Researcher: The target is N-acetyltransferase GCN5 from Rhizobium: MLVANWSGVPAGCIGFNAFDAQAGEIHKFYVDPAFRGRRIGHALMAAALDAIRQAAHRTALAHTTIYMAQAVALYEAFAFRRCEPFRTVPEEVRHTEIFLSRSI

The starting nanobody, numbered sequentially along its chain, is: EVQLQASGGGLVQAGGSLRLSCAASRSIDNVIMMGWYRQAPGKQRELVASIFSDGMTIYPDSVKGRFAISRDNAENTVYLQMNSLKPEDTAVYYCNTLLDDGNSFWGQGTQVTVSS

Computed backbone of the complex, before any changes:
Amino acid sequence: MLVANWSGVPAGCIGFNAFDAQAGEIHKFYVDPAFRGRRIGHALMAAALDAIRQAAHRTALAHTTIYMAQAVALYEAFAFRRCEPFRTVPEEVRHTEIFLSRSI
Amino acid sequence: EVQLQASGGGLVQAGGSLRLSCAASRSIDNVIMMGWYRQAPGKQRELVASIFSDGMTIYPDSVKGRFAISRDNAENTVYLQMNSLKPEDTAVYYCNTLLDDGNSFWGQGTQVTVSS
């Protein structure tokens, strides 16, 4: 879990872990609404992708929902592309789930 | 071409402090962030602190409240203040820069050893 600080105040977080030997998966990506417009999400994403690369992964994975439009836009701005599901999800929520990947 | 020079490592008892320095040979115009990674034997390299050009900082939970990154733009130098050191902080510490094209430059490592 990485935590971003603006003027000493926590402003957002991003988590990641190994999905497998080749891929790291991003989790728990959150930016406090009070700090929107300060590029906190961009900073967190840049740091997480660098850390995934330094852990010798070649692919970054993300799993989110259609309700997280700002997160989806940020993933796509960092060259993530929508991809086939890399895990099984319950049928009743399949339409809301978005899977993304990018090479590193 | 930019060279990074890391220094300030050493042996310290648990609860102690060290300050690491990373000096760049010149200003870097397209730097997104500068930071510190560490690698212990048999483990993968992990991020311990980053600082962005606008002063934003990023830390993992494992060092939160104990480590502080800062920079001196006039000297092209980034510092890592490490307080309340624990034996699990024992590692080789590397500084790096990340450029806007995705490339990184790395310094030589400096050994930090925390004895109990």
């Amino acid at each position: 879990m990485l935590v971003a600080n603006w003027s000493g105040v926590p402003a957002g977080c991003i988590g990641f872990n190994a999905f497998d030997a080749q891929a790291g998966e991003i989790h728990k990506f959150y930016v406090d609404p009070a700090f929107r417009g300060r590029r906190i999400g961009h900073a967190l994403m840049a740091a997480a992708l660098d850390a995934i690369r330094q852990a010798a992964h070649r692919t970054a994975l993300a799993h989110t929902t259609i309700y997280m439009a700002q997160a989806v836009a940020l993933y796509e701005a960092f060259a993530f592309r929508r991809c086939e599901p890399f895990r099984t999800v319950p049928e009743e929520v399949r339409h809301t789930e978005i899977f993304l990947s990018r090479s590193i | 071409e930019v060279q990074l020079q890391a220094s300030g490592g050493g042996l310290v008892q648990a609860g102690g402090s060290l300050r690491l320095s990373c000096a760049a040979s010149r200003s870097i115009d397209n730097v997104i962030m500068m930071g510190w990674y560490r690698q212990a034997p048999g483990k993968q390299r992990e991020l311990v602190a980053s600082i962005f050009s606008d002063g934003m900082t990023i830390y993992p939970d494992s060092v939160k409240g104990r480590f502080a990154i800062s920079r001196d733009n006039a000297e092209n130098t980034v510092y890592l203040q490490m307080n309340s050191l624990k034996p699990e902080d024992t590692a080789v510490y590397y500084c790096n820069t990340l450029l806007d094209d995705g490339n990184s430059f790395w310094g030589q490592g400096t050994q930090v050893t925390v004895s109990s």

Modeller: The structures and the direction of every change in binding are computed predictions, with no measurement to confirm them.

Researcher: The first mutant is M to T at position 56, in the binder's CDR2, where methionine rests against the target's W6, I40 and A43. What happens?

Modeller: It ranks about the same, so the starting design remains the template for further mutations. Threonine only grazes those residues and the target's A4 and N5. Elsewhere, binder F52 gains contact with target A46, while binder Y37 stops packing against target A51. The gain may offset the losses.

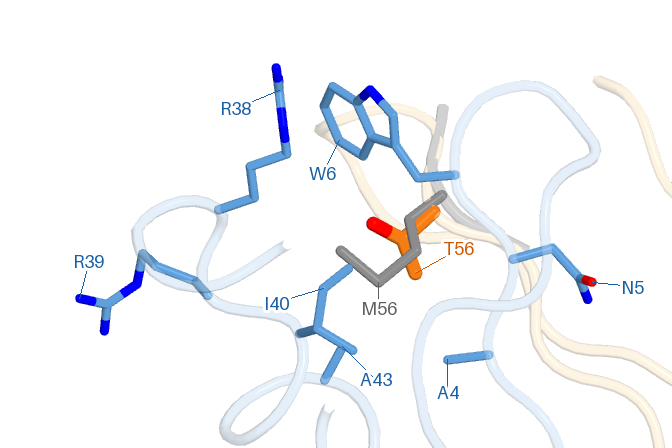
M to T at position 56, with the old side chain gray, the new one orange, and target residues including W6, I40 and A43 blue. Only one of the repeated predictions is pictured each time, with dashes for its possible hydrogen bonds; a bond that most other predictions lack is treated as absent in the text.

Researcher: Also in CDR2, D54 lies against the target's W6. What about D to F at position 54?

Modeller: Predicted binding is weaker. Phenylalanine still meets W6, and binder M56 adds a contact with target A4, so the contacts don't explain the decline. Placing one aromatic ring beside another is no guarantee of improvement.

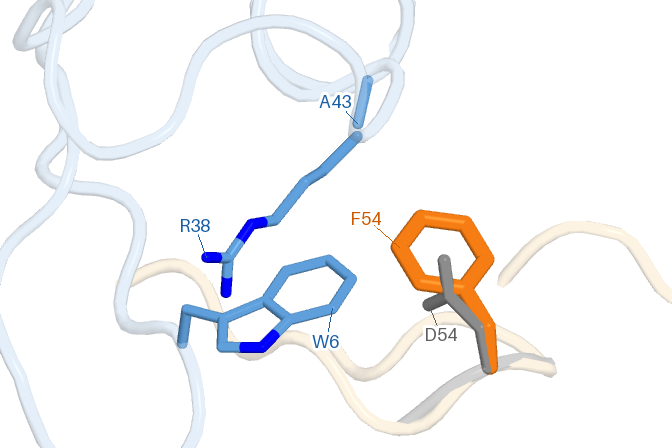
D to F at position 54, with target W6, R38 and A43.

Researcher: Back at the methionine that touches the target's W6, I40 and A43, how does M to H at position 56 fare?

Modeller: It ranks far worse, and the model cannot place the binder with confidence, so there are no new contacts to trust. Perhaps this largely nonpolar site accommodates flexible methionine or small threonine more easily than a rigid, polar ring.

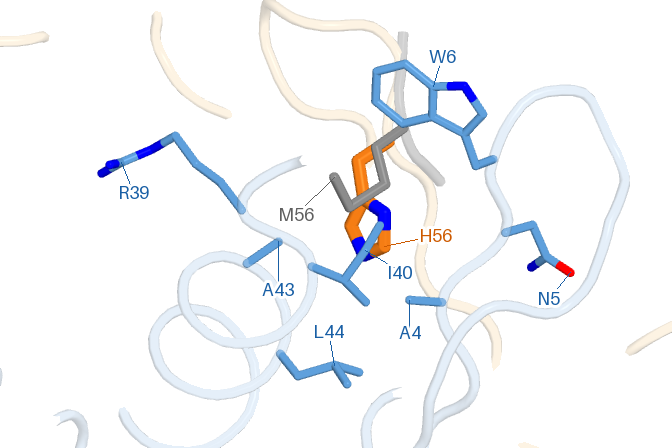
M to H at position 56, laid onto the template's pose, with target W6, I40 and A43.

Researcher: In CDR1, M33 contacts A47 and D50 on the target's helix. What does M to L at position 33 do?

Modeller: That mutation is expected to hurt. Leucine just brushes A47 and no longer meets D50. Both side chains are hydrophobic, but leucine is shorter and branched, so it probably lacks the reach to lie along this part of the helix.

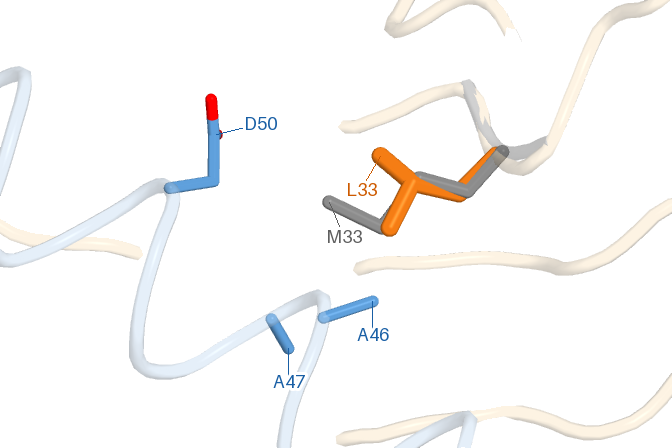
M to L at position 33, with target A46, A47 and D50.

Researcher: I58 in CDR2 sits among the target's strand residues L2 and A4 and helix residues A43, L44 and A47. What about I to L at position 58?

Modeller: Predicted affinity falls sharply. Leucine keeps only L2 and L44. Packing is also lost between binder M33 and target D50, and between binder Y37 and target A51. Since the two side chains are the same size, shape is the likely cause: moving the branch point may spoil the fit between strand and helix.

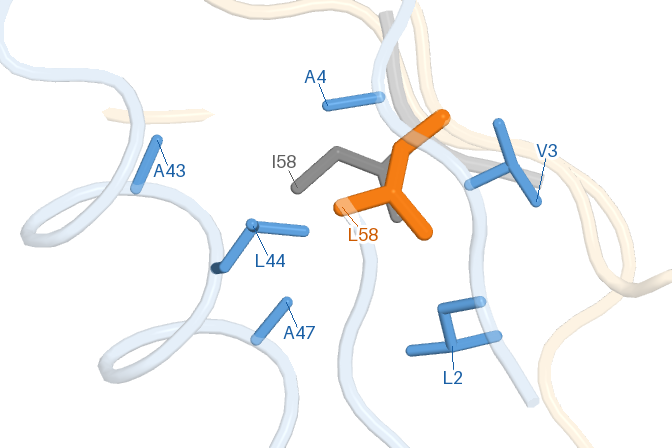
I to L at position 58, with target L2, A4, A43, L44 and A47.

Researcher: S104 in CDR3 lightly touches the target's D50 and Q54. How does S to Q at position 104 rank?

Modeller: Worse than the template. Glutamine retains only a faint contact with D50. Binder M33 loses its packing against target A47 and D50, as does binder Y37 against target A51. The longer side chain may nudge this face of the binder away from the helix.

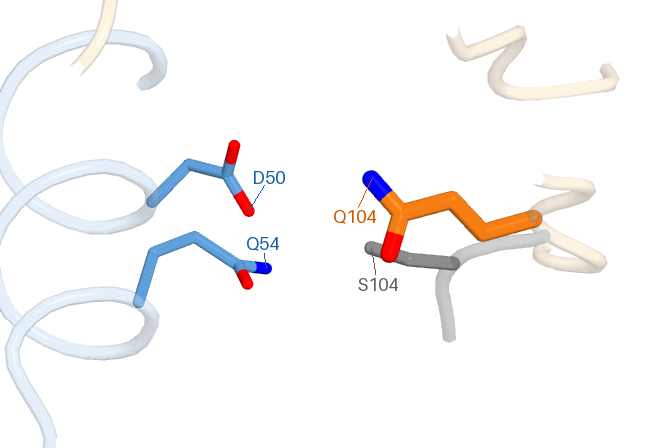
S to Q at position 104, with target D50 and Q54.

Researcher: Y59 in CDR2 forms a backbone-to-backbone hydrogen bond with the target's V3. What follows from Y to M at position 59?

Modeller: By the model, this mutant is less likely to bind. The hydrogen bond survives, but binder M33 loses target A47 and binder L98 loses target D50. The side chain at 59 may therefore influence how the binder sits, even though the direct contact uses its backbone.

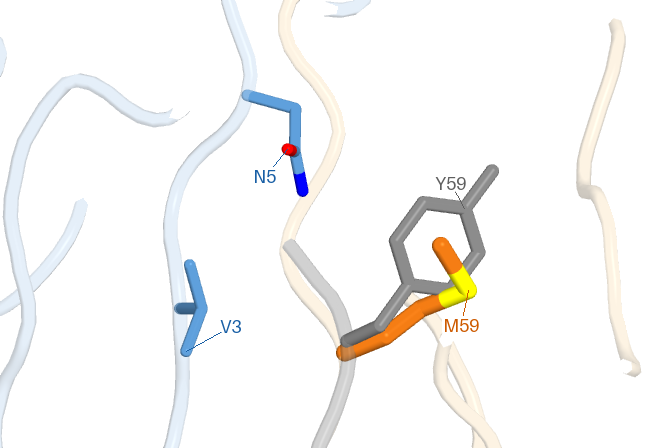
Y to M at position 59, with target V3 and N5.

Researcher: And Y to W at position 59, replacing that same tyrosine bonded to target V3?

Modeller: Predicted affinity falls. The backbone bond remains, while binder Y37 loses its packing against target A51 and binder Q44 loses its hydrogen bond to the backbone of target A55. The larger ring might shift the binder enough to loosen these framework contacts.

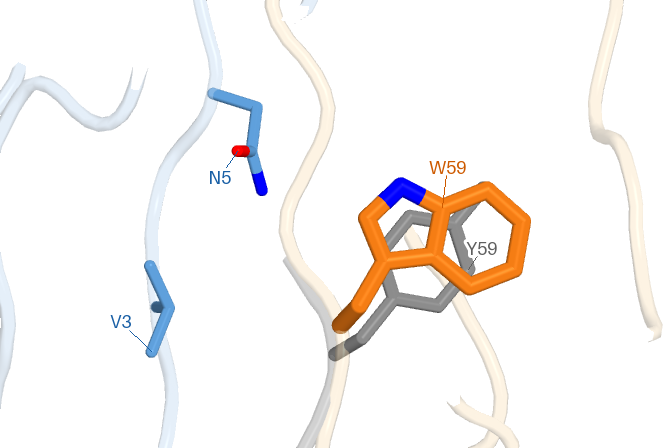
Y to W at position 59, with target V3 and N5.

Researcher: What about Y to V at position 59, again where the backbone pairs with target V3?

Modeller: It ranks worse. The bond is intact and no other contact changes, so the contacts offer no explanation. Valine is small and branches right beside the backbone, and it may support this stretch of the binder less well.

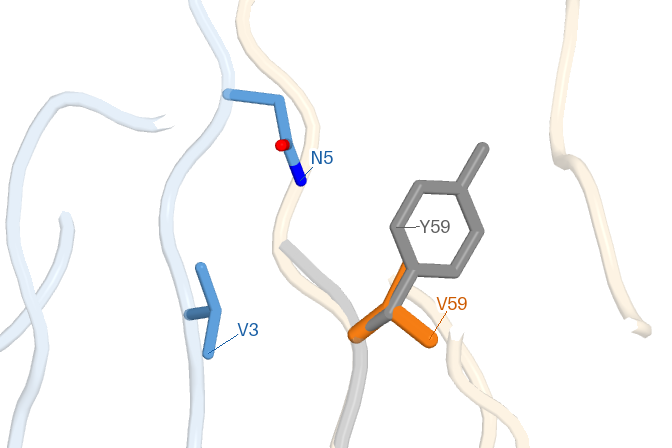
Y to V at position 59, with target V3 and N5.

Researcher: Take I to R at position 58, where isoleucine nestles against the target's L2, A4, A43, L44 and A47. What is predicted?

Modeller: Predicted binding is much weaker, and no reliable arrangement of the complex emerges. Those leucines and alanines make a nonpolar pocket, which probably has neither room for arginine nor a partner for its charge.

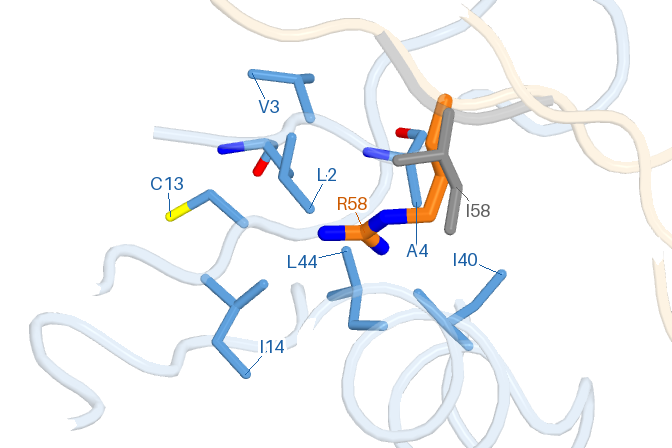
I to R at position 58, laid onto the template's pose, with target L2, A4, I40 and L44.

Researcher: L98 in CDR3 leans on the target's D50. How does L to Y at position 98 do?

Modeller: It is expected to hurt badly. Tyrosine makes only glancing contact with target D50 and R53. Binder Y37 no longer packs against target A51, and binder Q44 loses its hydrogen bond to target A55. The ring may be too bulky to let the neighbouring framework settle against the helix.

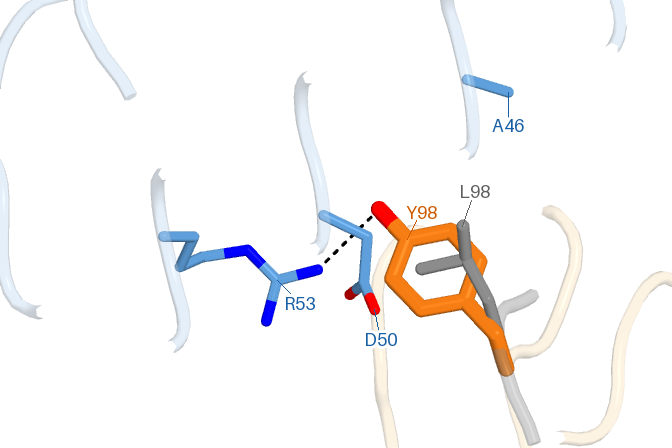
L to Y at position 98, with target A46, D50 and R53.

Researcher: Returning to the tyrosine whose backbone bonds to target V3, what about Y to L at position 59?

Modeller: Predicted affinity is essentially unchanged, and the starting design is still the template. Leucine keeps the backbone bond. An aromatic ring appears unnecessary here, though the contacts don't reveal why leucine is tolerated when valine is not.

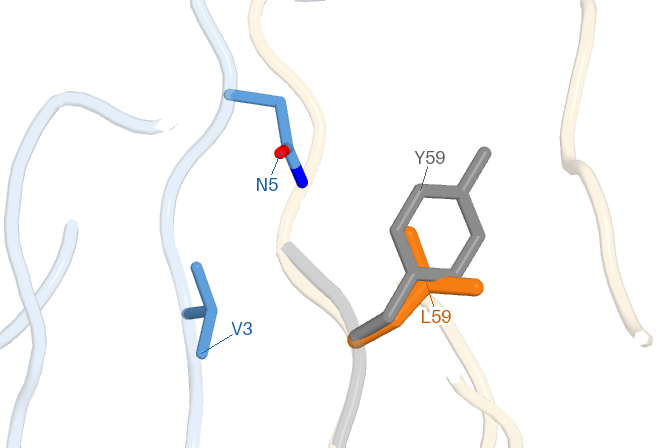
Y to L at position 59, with target V3 and N5.

Researcher: M34 in CDR1 has no consistent contact with the target. What does M to E at position 34 do?

Modeller: Predicted affinity rises, and this mutant becomes the template. Glutamate makes no lasting target contact either, so the contacts don't account for the gain. An indirect effect on the shape of CDR1 or on the binder's overall charge is possible, but that is conjecture.

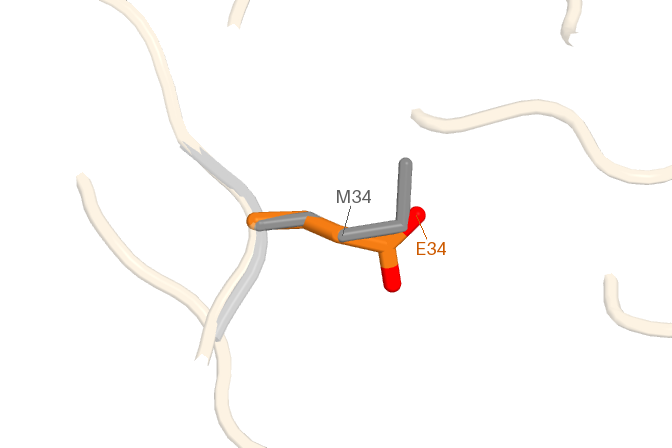
M to E at position 34, with no target residue close enough to be drawn.

Researcher: G55 in CDR2 also lacks a stable target contact. With E34 in place, how does G to E at position 55 compare?

Modeller: It ranks better, so the template now carries both mutations. E55 lies against the target's W6 and forms a backbone-to-backbone hydrogen bond with target S7. This probably extends the pairing that binder T57 and Y59 already make with the target's strand, while the nonpolar stem of glutamate gives the tryptophan a surface that glycine cannot.

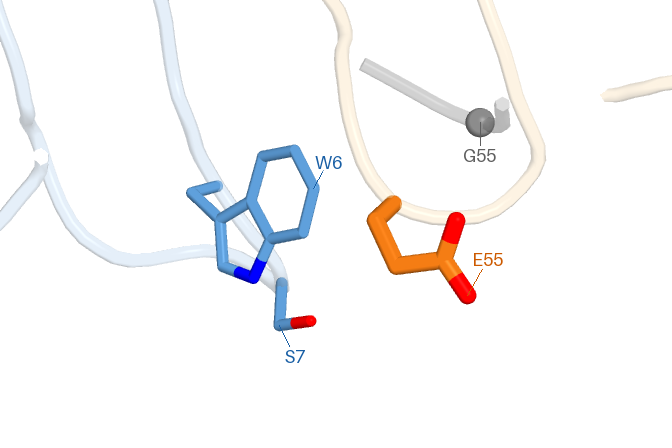
G to E at position 55, with target W6 and S7.

Researcher: In this template, I58 still contacts the target's L2, A4, A43, L44 and A47. What about I to K at position 58?

Modeller: The model finds it far less likely to bind and gives no dependable placement for the binder. As with arginine, burying a charge in a nonpolar pocket is the likely cost. Together with the leucine mutant, this suggests that the site selects for both hydrophobicity and shape.

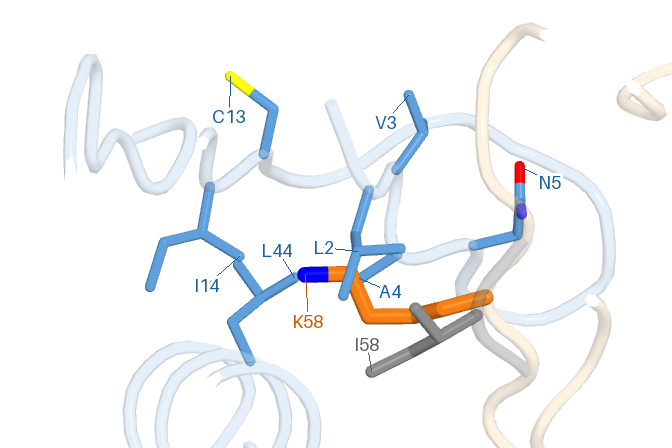
I to K at position 58, laid onto the template's pose, with target L2, A4 and L44.

Researcher: And Y to F at position 59, where tyrosine still has its backbone bond to target V3?

Modeller: Predicted binding stays about level, so the template keeps tyrosine. Phenylalanine preserves the bond, and the hydroxyl seems dispensable. Tyrosine, phenylalanine and leucine may share a suitable shape that methionine, valine and the larger tryptophan lack.

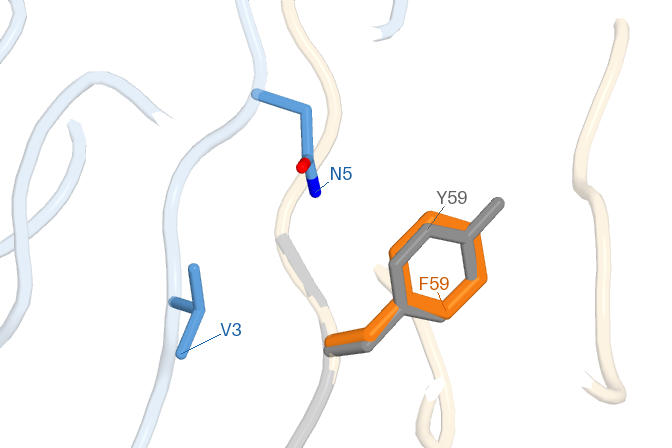
Y to F at position 59, with target V3 and N5.

Researcher: Which design is best overall?

Modeller: The one combining M to E at position 34 with G to E at position 55. It ranks far better than the start, and its interface is predicted with confidence. Its sequence is: EVQLQASGGGLVQAGGSLRLSCAASRSIDNVIMEGWYRQAPGKQRELVASIFSDEMTIYPDSVKGRFAISRDNAENTVYLQMNSLKPEDTAVYYCNTLLDDGNSFWGQGTQVTVSS

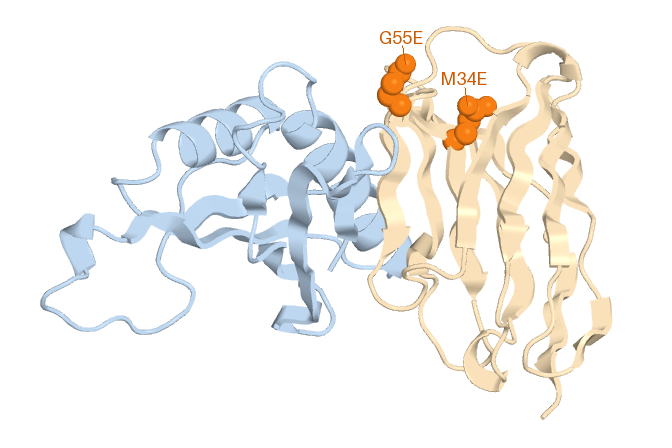
The whole final complex, with the target pale blue, the binder pale orange, and the changed side chains E34 and E55 as orange spheres.

Researcher: What does this target want from a binder?

Modeller: The predictions favor backbone pairing along the target's N-terminal stretch, with binder E55, T57, Y59 and D61 bonding to target S7, N5, V3 and M1, respectively. Beside it, binder I58 fills the nonpolar pocket between strand and helix, while binder M56 and E55 cover target W6. Threonine is tolerated at 56, as are leucine and phenylalanine at 59. Glutamate is favored over methionine at 34, for reasons that remain unclear.

Along the target's helix, they favor methionine's reach at binder position 33 and leucine's modest size at 98, alongside binder F52. The framework contributes too: Y37 and Q44 supply hydrogen bonds, W106 meets target Q54, and L47 and P60 meet target L2, though no mutant probes these roles.

Above all, the predictions argue against a positive charge or even leucine at binder position 58, histidine at 56 and tyrosine at 98. They also disfavor leucine at 33, phenylalanine at 54, glutamine at 104, and methionine, tryptophan or valine at 59.